User: Which surface of the ribonuclease P protein component from Enterococcaceae does this nanobody cover?

Target: MKKAYRIKKEKEFQQIIENKQSFANRNFIVYVYESPENTHFRVGLSVGKKVGNAVTRNYVKRLIRTSLYDMKGMIQPNYNIVLIARPQVINLSLEEVKKNIVHVFKLANLMK

Starting nanobody: EVQLVESGGGLVQAGGSLRLSCVASGIIDDDTILAWYRQPPGNERDWVATILDDRTFYADSVKGRFTVSRDNAKNTLYLQMNSLEPEDTATYYCWDRENDIWGQGTLVTVSS

Computed backbone of the complex, before any changes:
């Protein structure tokens, strides 16, 4: 996932969290903030310590970034997003991670 | 239902330090998004700091002077405030994002 897609500023992260728009499934929670001036979506990832040790958390982050890269053309550009992995995500394959991200993004109206 | 109770406020000289505590009646963990806000007298509530997992975020006005942390075993959120300025005078509130619950607040007065 290119650095240009990442949430860069701490205030931007907080603005997304404060917006009270959140959506969830069993594996992910997503917070959304509409940003009309974006040319592409931006995302902050969070994988908590309940998922596992640092090695495990980095593995999960890699699965999520791979999934987001594969679907980037299908995601609405005008949003800043915080995506949180719930502990159950460790049990998922790459395809299952992708399906679950698509599912929660559909709930959040983030898919084209 | 989670309840939040702040403590540790008081009167302090400019340049001094205080540590605020926020005790939750329910379980908090790394997945719990917790934040400090402050409301200066006669002004709106301003964001101060947020903790999510092992990530911390700060408003520009407090960065480098304030540190947010938590002790999940004690269900407690902390705000260490150093190099206090008169402009830091406010009632400080803790906030649980998921439950949208606020504490009662603790007053910090910084004298010149």
């Amino acid at each position: 996932m290119k650095k240009a897609y990442r949430i860069k500023k701490e205030k931007e992260f907080q603005q997304i969290i404060e917006n009270k728009q959140s959506f969830a499934n069993r594996n992910f929670i997503v917070y959304v903030y509409e940003s009309p001036e974006n040319t592409h979506f931006r995302v902050g990832l969070s994988v908590g310590k309940k998922v596992g040790n640092a090695v495990t958390r980095n593995y999960v982050k890699r699965l999520i970034r791979t999934s987001l890269y594969d679907m980037k053309g299908m995601i609405q550009p005008n949003y800043n997003i915080v995506l949180i992995a719930r502990p159950q995500v460790i049990n998922l394959s790459l395809e299952e991670v992708k399906k679950n991200i698509v599912h929660v993004f559909k709930l959040a109206n983030l898919m084209k | 239902e989670v309840q939040l109770v702040e403590s540790g406020g008081g009167l302090v000289q400019a340049g001094g330090s205080l540590r605020l505590s926020c005790v939750a009646s329910g379980i908090i963990d790394d997945d719990t998004i917790l934040a400090w806000y402050r409301q200066p007298p006669g002004n709106e509530r301003d964001w101060v700091a947020t903790i999510l997992d092992d990530r911390t975020f700060y408003a520009d006005s407090v960065k480098g002077r304030f540190t947010v942390s938590r002790d999940n075993a004690k269900n407690t959120l902390y705000l260490q405030m150093n190099s206090l300025e008169p402009e830091d005078t406010a009632t400080y509130y803790c906030w649980d994002r998921e439950n949208d619950i606020w504490g009662q607040g603790t007053l910090v007065t910084v004298s010149s």

Model: It covers the target helix bearing E10, F13, Q14, I17 and E18, and strand residues including Y31, S46 and I84. The target's basic K20, K49, K50 and R86 border this partly hydrophobic patch. All structures and outcomes here are computed predictions, not measurements. Numbering is sequential along each chain and follows no antibody scheme.

User: What does F57L do in the binder's CDR2?

Model: Predicted affinity increases. Leucine lies against target E10 and F13, as phenylalanine does, so a smaller hydrophobic side chain seems sufficient. Binder R55 gains contact with target F13, while binder W95 loses target I17. This mutant becomes the parent sequence, the basis for further edits and comparisons.

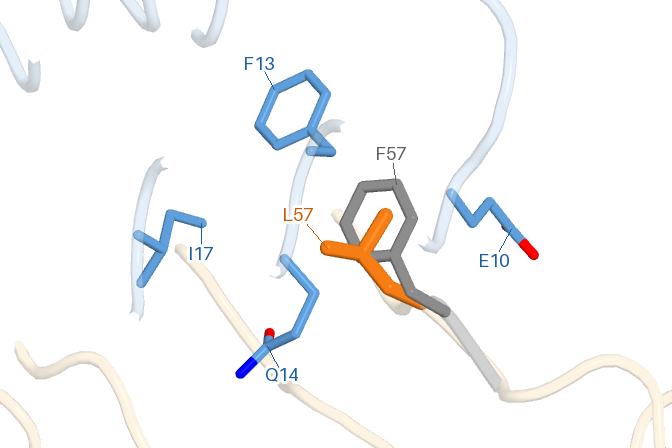
F57L beside target E10 and F13, with the old side chain gray, the new one orange and target residues blue. Throughout, dashed lines are the polar contacts of just the one model drawn; only those that persist from model to model count as bonds in the text.

User: What about I33L+Y58W?

Model: The mutant scores far below the parent sequence and has no reliable placement. In the parent, CDR1's I33 rests on target I17 and Y31, and the backbone of CDR2's Y58 hydrogen-bonds to target E10. Either edit could be responsible.

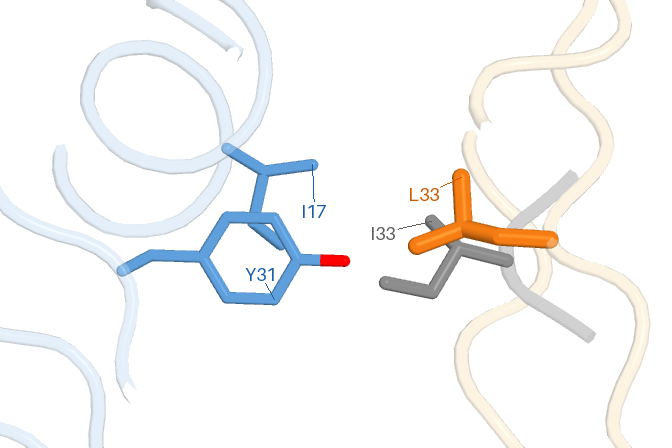
I33L beside target I17 and Y31.

User: And R55E+R97K?

Model: Predicted affinity decreases sharply, with no dependable pose. Binder R55 normally hydrogen-bonds to the backbone of target L45, and CDR3's R97 to that of target I17 and N19. Glutamate's side chain cannot donate such bonds, and lysine lacks arginine's forked tip, so both may contribute.

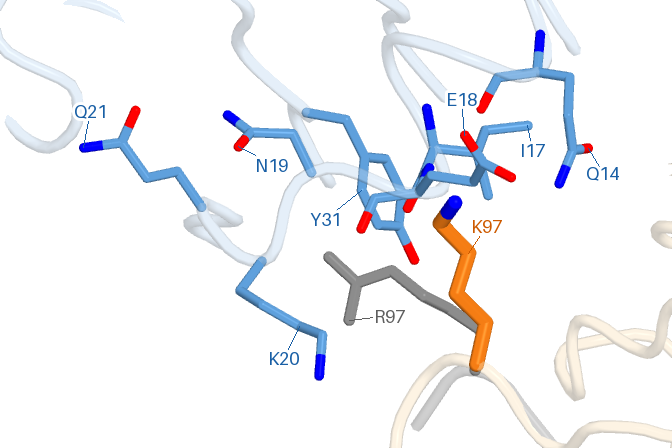
R97K laid onto the parent's pose, near target I17, N19 and Y31.

User: How does D30R+L52I fare?

Model: By the model, it is much less likely to bind. In the parent sequence, CDR1's D30 only grazes target K49, while CDR2's L52 contacts target F13. Arginine might be repelled by that basic edge, but the mutant's placement is too uncertain to tell.

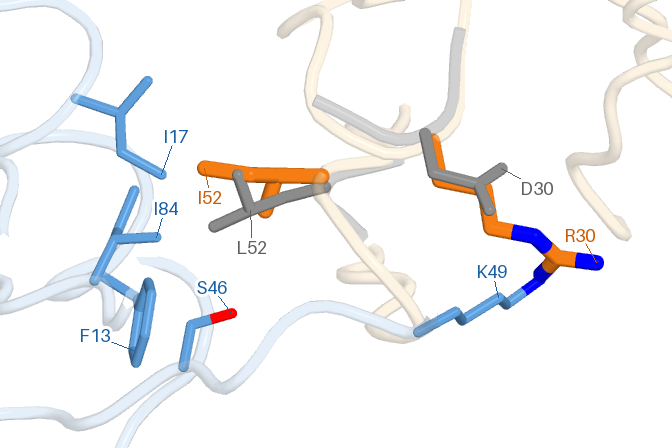
D30R+L52I laid onto the parent's pose, near target F13 and K49.

User: What does R55M do alone?

Model: It scores far below the parent sequence, without a trustworthy pose. Methionine's side chain cannot replace arginine's hydrogen bond to the backbone of target L45, which may matter with the rest of CDR2 as it stands.

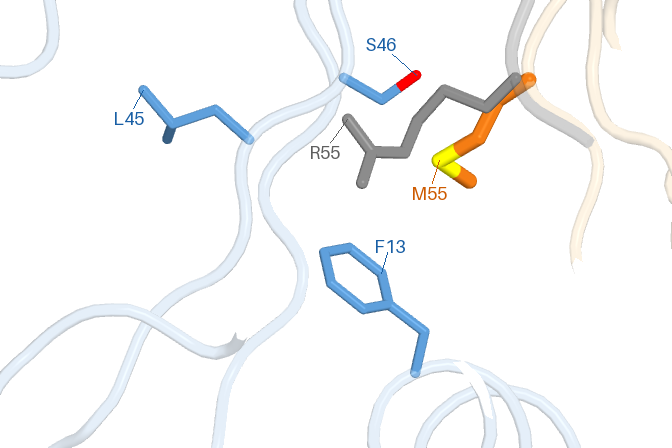
R55M beside target F13, L45 and S46.

User: And R55S+L57I?

Model: Predicted affinity decreases greatly, and the new contacts are unresolved. Serine is probably too short to reach target F13 and L45 as arginine does, while isoleucine changes the shape presented to target E10 and F13.

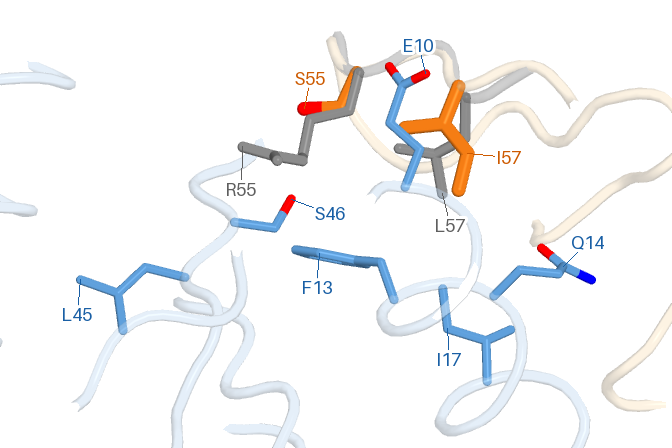
R55S+L57I laid onto the parent's pose, near target E10, F13 and L45.

User: What happens with L52I+D54V?

Model: Binding becomes far less likely, by the model, which finds no convincing arrangement. The parent's L52 touches target F13, and its D54 only brushes target V47 and R57. These sparse contacts do not explain so large a loss.

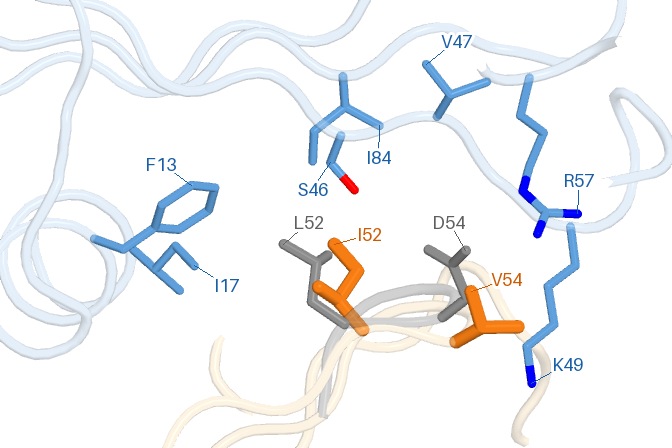
L52I+D54V laid onto the parent's pose, near target F13, V47 and R57.

User: What about R55M+R97Q?

Model: The pair scores far below the parent sequence and cannot be placed reliably. It removes both arginines that bond to the target's backbone. Since R55M alone is already costly here, glutamine's own effect is unknown.

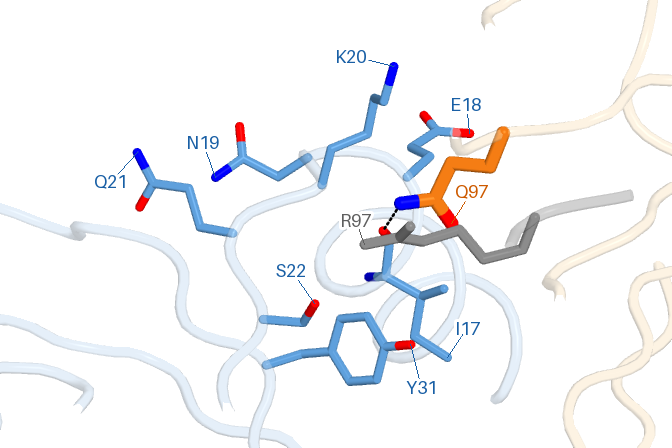
R97Q near target I17, N19, K20 and Y31.

User: And L52I+R55N?

Model: Predicted affinity decreases steeply, leaving no clear pose. Both original binder residues contact target F13. Asparagine can donate hydrogen bonds but may lack the reach for target L45, though its effect cannot be separated from isoleucine's.

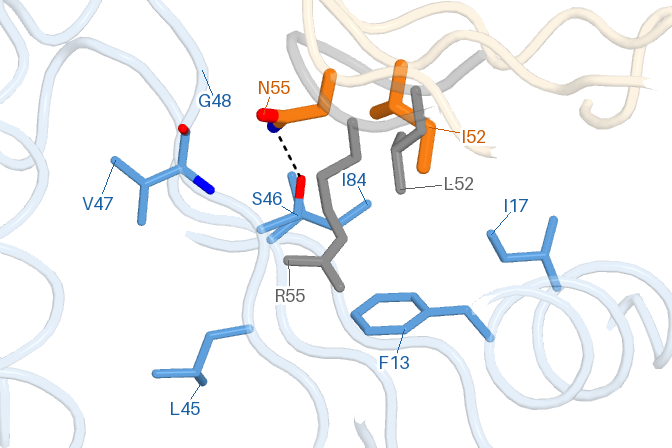
L52I+R55N beside target F13, I17 and L45.

User: What does D31E+E98S do?

Model: It scores above the parent sequence, and both edits carry forward. In CDR1, D31 only skims target K50, whereas the longer E31 forms a salt bridge with target R86. Binder D29 loses its bridge to target K50, which binder D30 now touches. CDR3's position 98 has no stable contact before or after. The new bridge is a plausible cause, but it is not isolated.

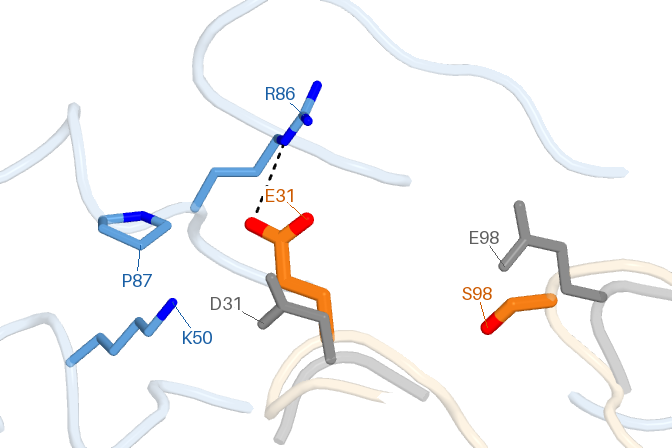
D31E+E98S with target K50, R86 and P87.

User: How about L52I+L57G?

Model: The model makes this mutant much less likely to bind and leaves its position uncertain. Between them, the parent's two leucines cover target E10, F13 and I17. Glycine removes a side chain and isoleucine branches nearer the backbone, so either could spoil that fit.

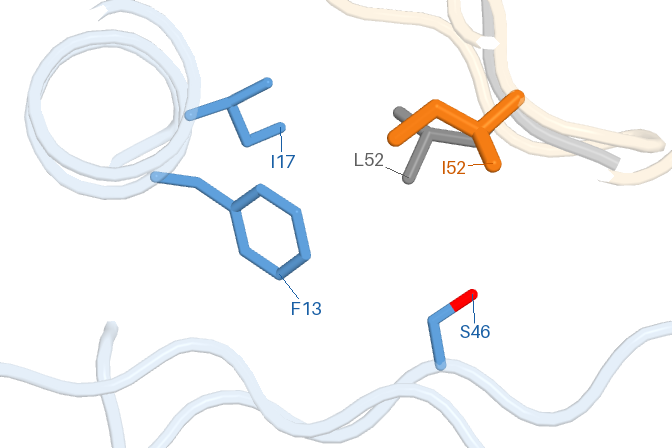
L52I laid onto the parent's pose, near target F13 and I17.

User: And D30S+L57D?

Model: Predicted affinity decreases heavily, with no credible pose. The parent's D30 touches target K50, and its L57 meets target E10 and F13. Aspartate at 57 would put negative charge beside a glutamate and an aromatic ring, probably a poor match, while serine gives up charge near the lysine.

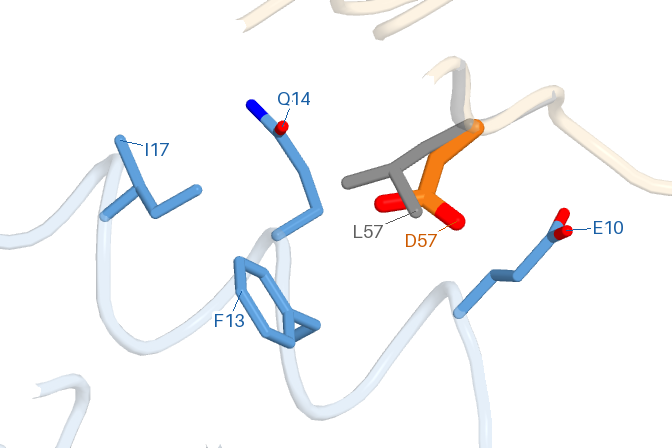
L57D laid onto the parent's pose, near target E10 and F13.

User: What comes of D53I+R55M?

Model: Predicted affinity increases, making this the parent sequence. Binder D53 hydrogen-bonds to the backbone of target K49; I53 only grazes target I29 and I84, and binder D54 takes over that bond. Binder M55 trades arginine's contacts with target F13 and L45 for hydrophobic target I17, and binder L52 gains target Y31. Because R55M alone scores far below an earlier parent, its value seems to depend on context, perhaps on CDR2 settling differently with I53.

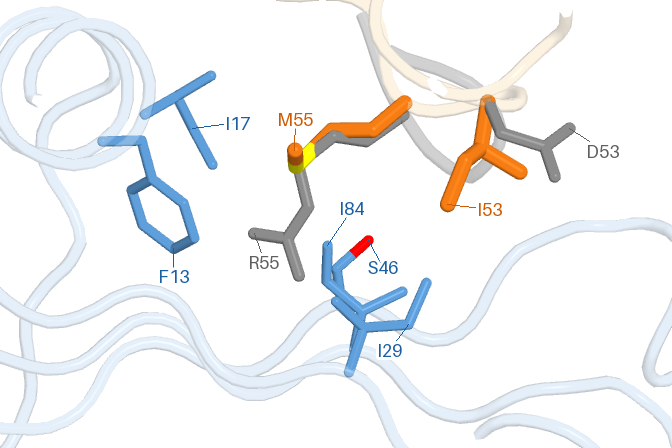
D53I+R55M near target I17, I29 and I84, with the old binder laid onto the new pose.

User: What about E31Q+I53V?

Model: This scores below the parent sequence. Neutral Q31 loses the binder's salt bridge to target R86, keeping only faint contacts nearby, while binder V53 settles against target I84. The pose shifts, and binder D30 loses its bridge to target K50. Weaker charge pairing may be the cost, though neither edit is tested alone.

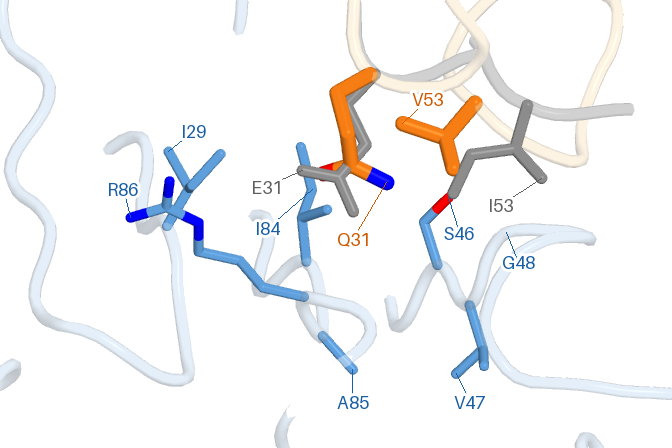
E31Q+I53V near target I84 and R86, with the old binder laid onto the new pose.

User: And S98R?

Model: It is less likely to bind, by the model. The backbone of binder S98 hydrogen-bonds to target K20, whereas R98 holds no lasting contact. Extra positive charge near that lysine may be unfavorable.

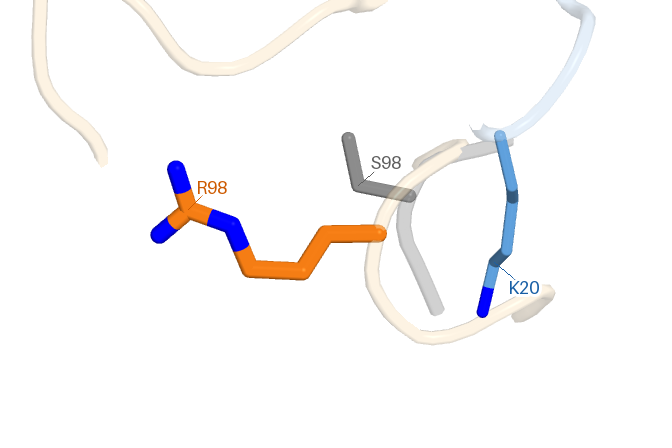
S98R beside target K20.

User: What does W95K+R97I do in CDR3?

Model: The mutant scores above the parent sequence and replaces it. Binder K95 gives up tryptophan's contact with target E18. Binder I97 lies against target E18 and K20 as arginine does, and swaps a hydrogen bond to E18's backbone for one from its own backbone to K20. Removing a positive charge beside that lysine may help, although the edits are not separated. Target Q14 also gains hydrogen bonds with binder W47 and T50, while losing one with binder Y37.

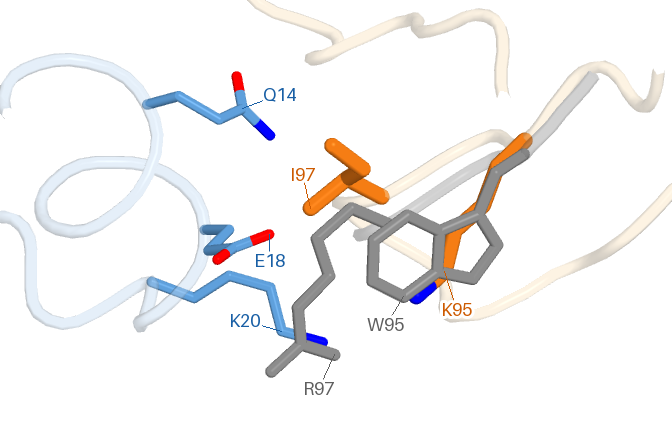
W95K+R97I near target Q14, E18 and K20.

User: How does D30E+Y58K compare?

Model: Predicted affinity is about unchanged, so the parent sequence stays. Either acid at binder position 30 pairs with target K50, and position 58 bonds to target E10 through its backbone, which may explain the tolerance. Binder D100 loses its bridge to target K20.

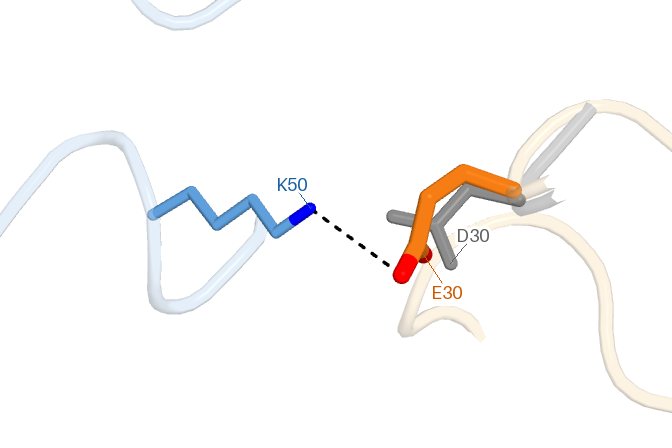
D30E beside target K50.

User: And T50S+D54F?

Model: It scores far below the parent sequence. Binder S50 keeps threonine's hydrogen bond to target Q14 but loses its packing there. Binder F54 leans on target K50, abandoning aspartate's contact with target G48 and bond to K49's backbone. The pose shifts, breaking the bridge from binder E31 to target R86 and parting binder M55 from target I17.

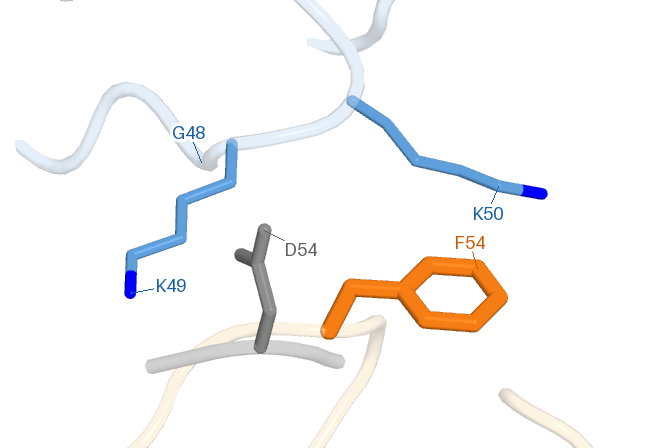
D54F near target G48, K49 and K50.

User: What does D54N do?

Model: Predicted affinity decreases sharply, and no reliable pose emerges. Asparagine is close to aspartate in size, which suggests that the negative charge matters where the binder meets the backbone of target K49, at a lysine-rich edge.

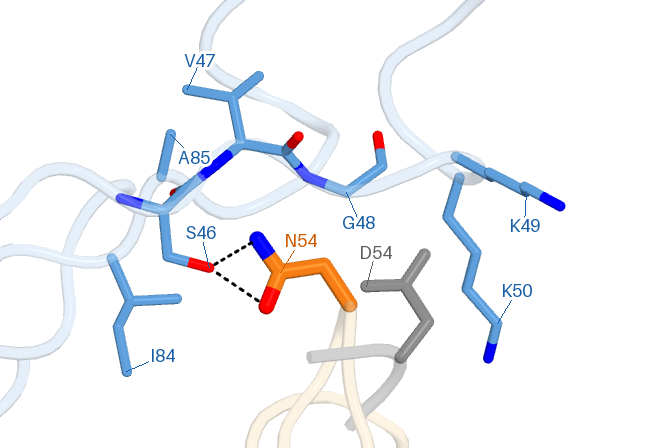
D54N near target S46, G48, K49 and K50.

User: Which design comes out best overall?

Model: The one carrying D31E+D53I+R55M+F57L+W95K+R97I+E98S scores far above the start, with a confidently predicted interface.

Final sequence: EVQLVESGGGLVQAGGSLRLSCVASGIIDDETILAWYRQPPGNERDWVATILIDMTLYADSVKGRFTVSRDNAKNTLYLQMNSLEPEDTATYYCKDISNDIWGQGTLVTVSS

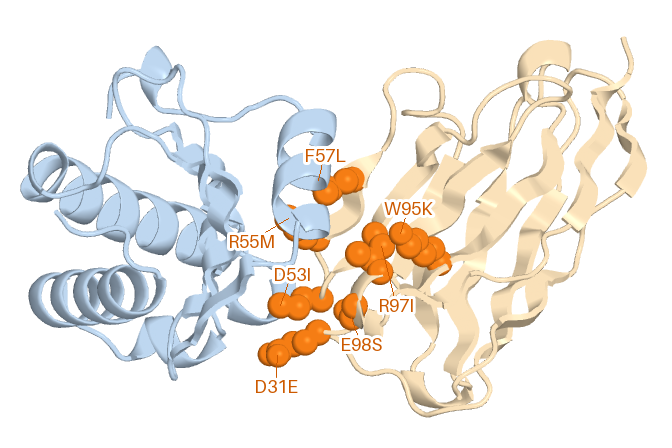
The final complex, with the target pale blue, the binder pale orange and side chains that differ from the start as orange spheres.

User: What does this target want from a binder?

Model: The predictions favor a hydrophobic center, with binder I33, L52, M55 and L57 covering target F13, I17, Y31 and I84. M55 is favored only in designs that also have I53. Around that center they favor complementary charges: binder D30, E31 and D100 pair with target K50, R86 and K20, and binder K63 with target E10. Binder D54 bonds to target K49's backbone, binder W47 and T50 hold target Q14, and uncharged binder I97 sits beside target K20.

They argue against replacing binder D54 or putting arginine at 98. L52I, E31Q, and glycine or aspartate at 57 also appear only in lower-scoring mutants, but always alongside another edit, so their individual costs remain uncertain.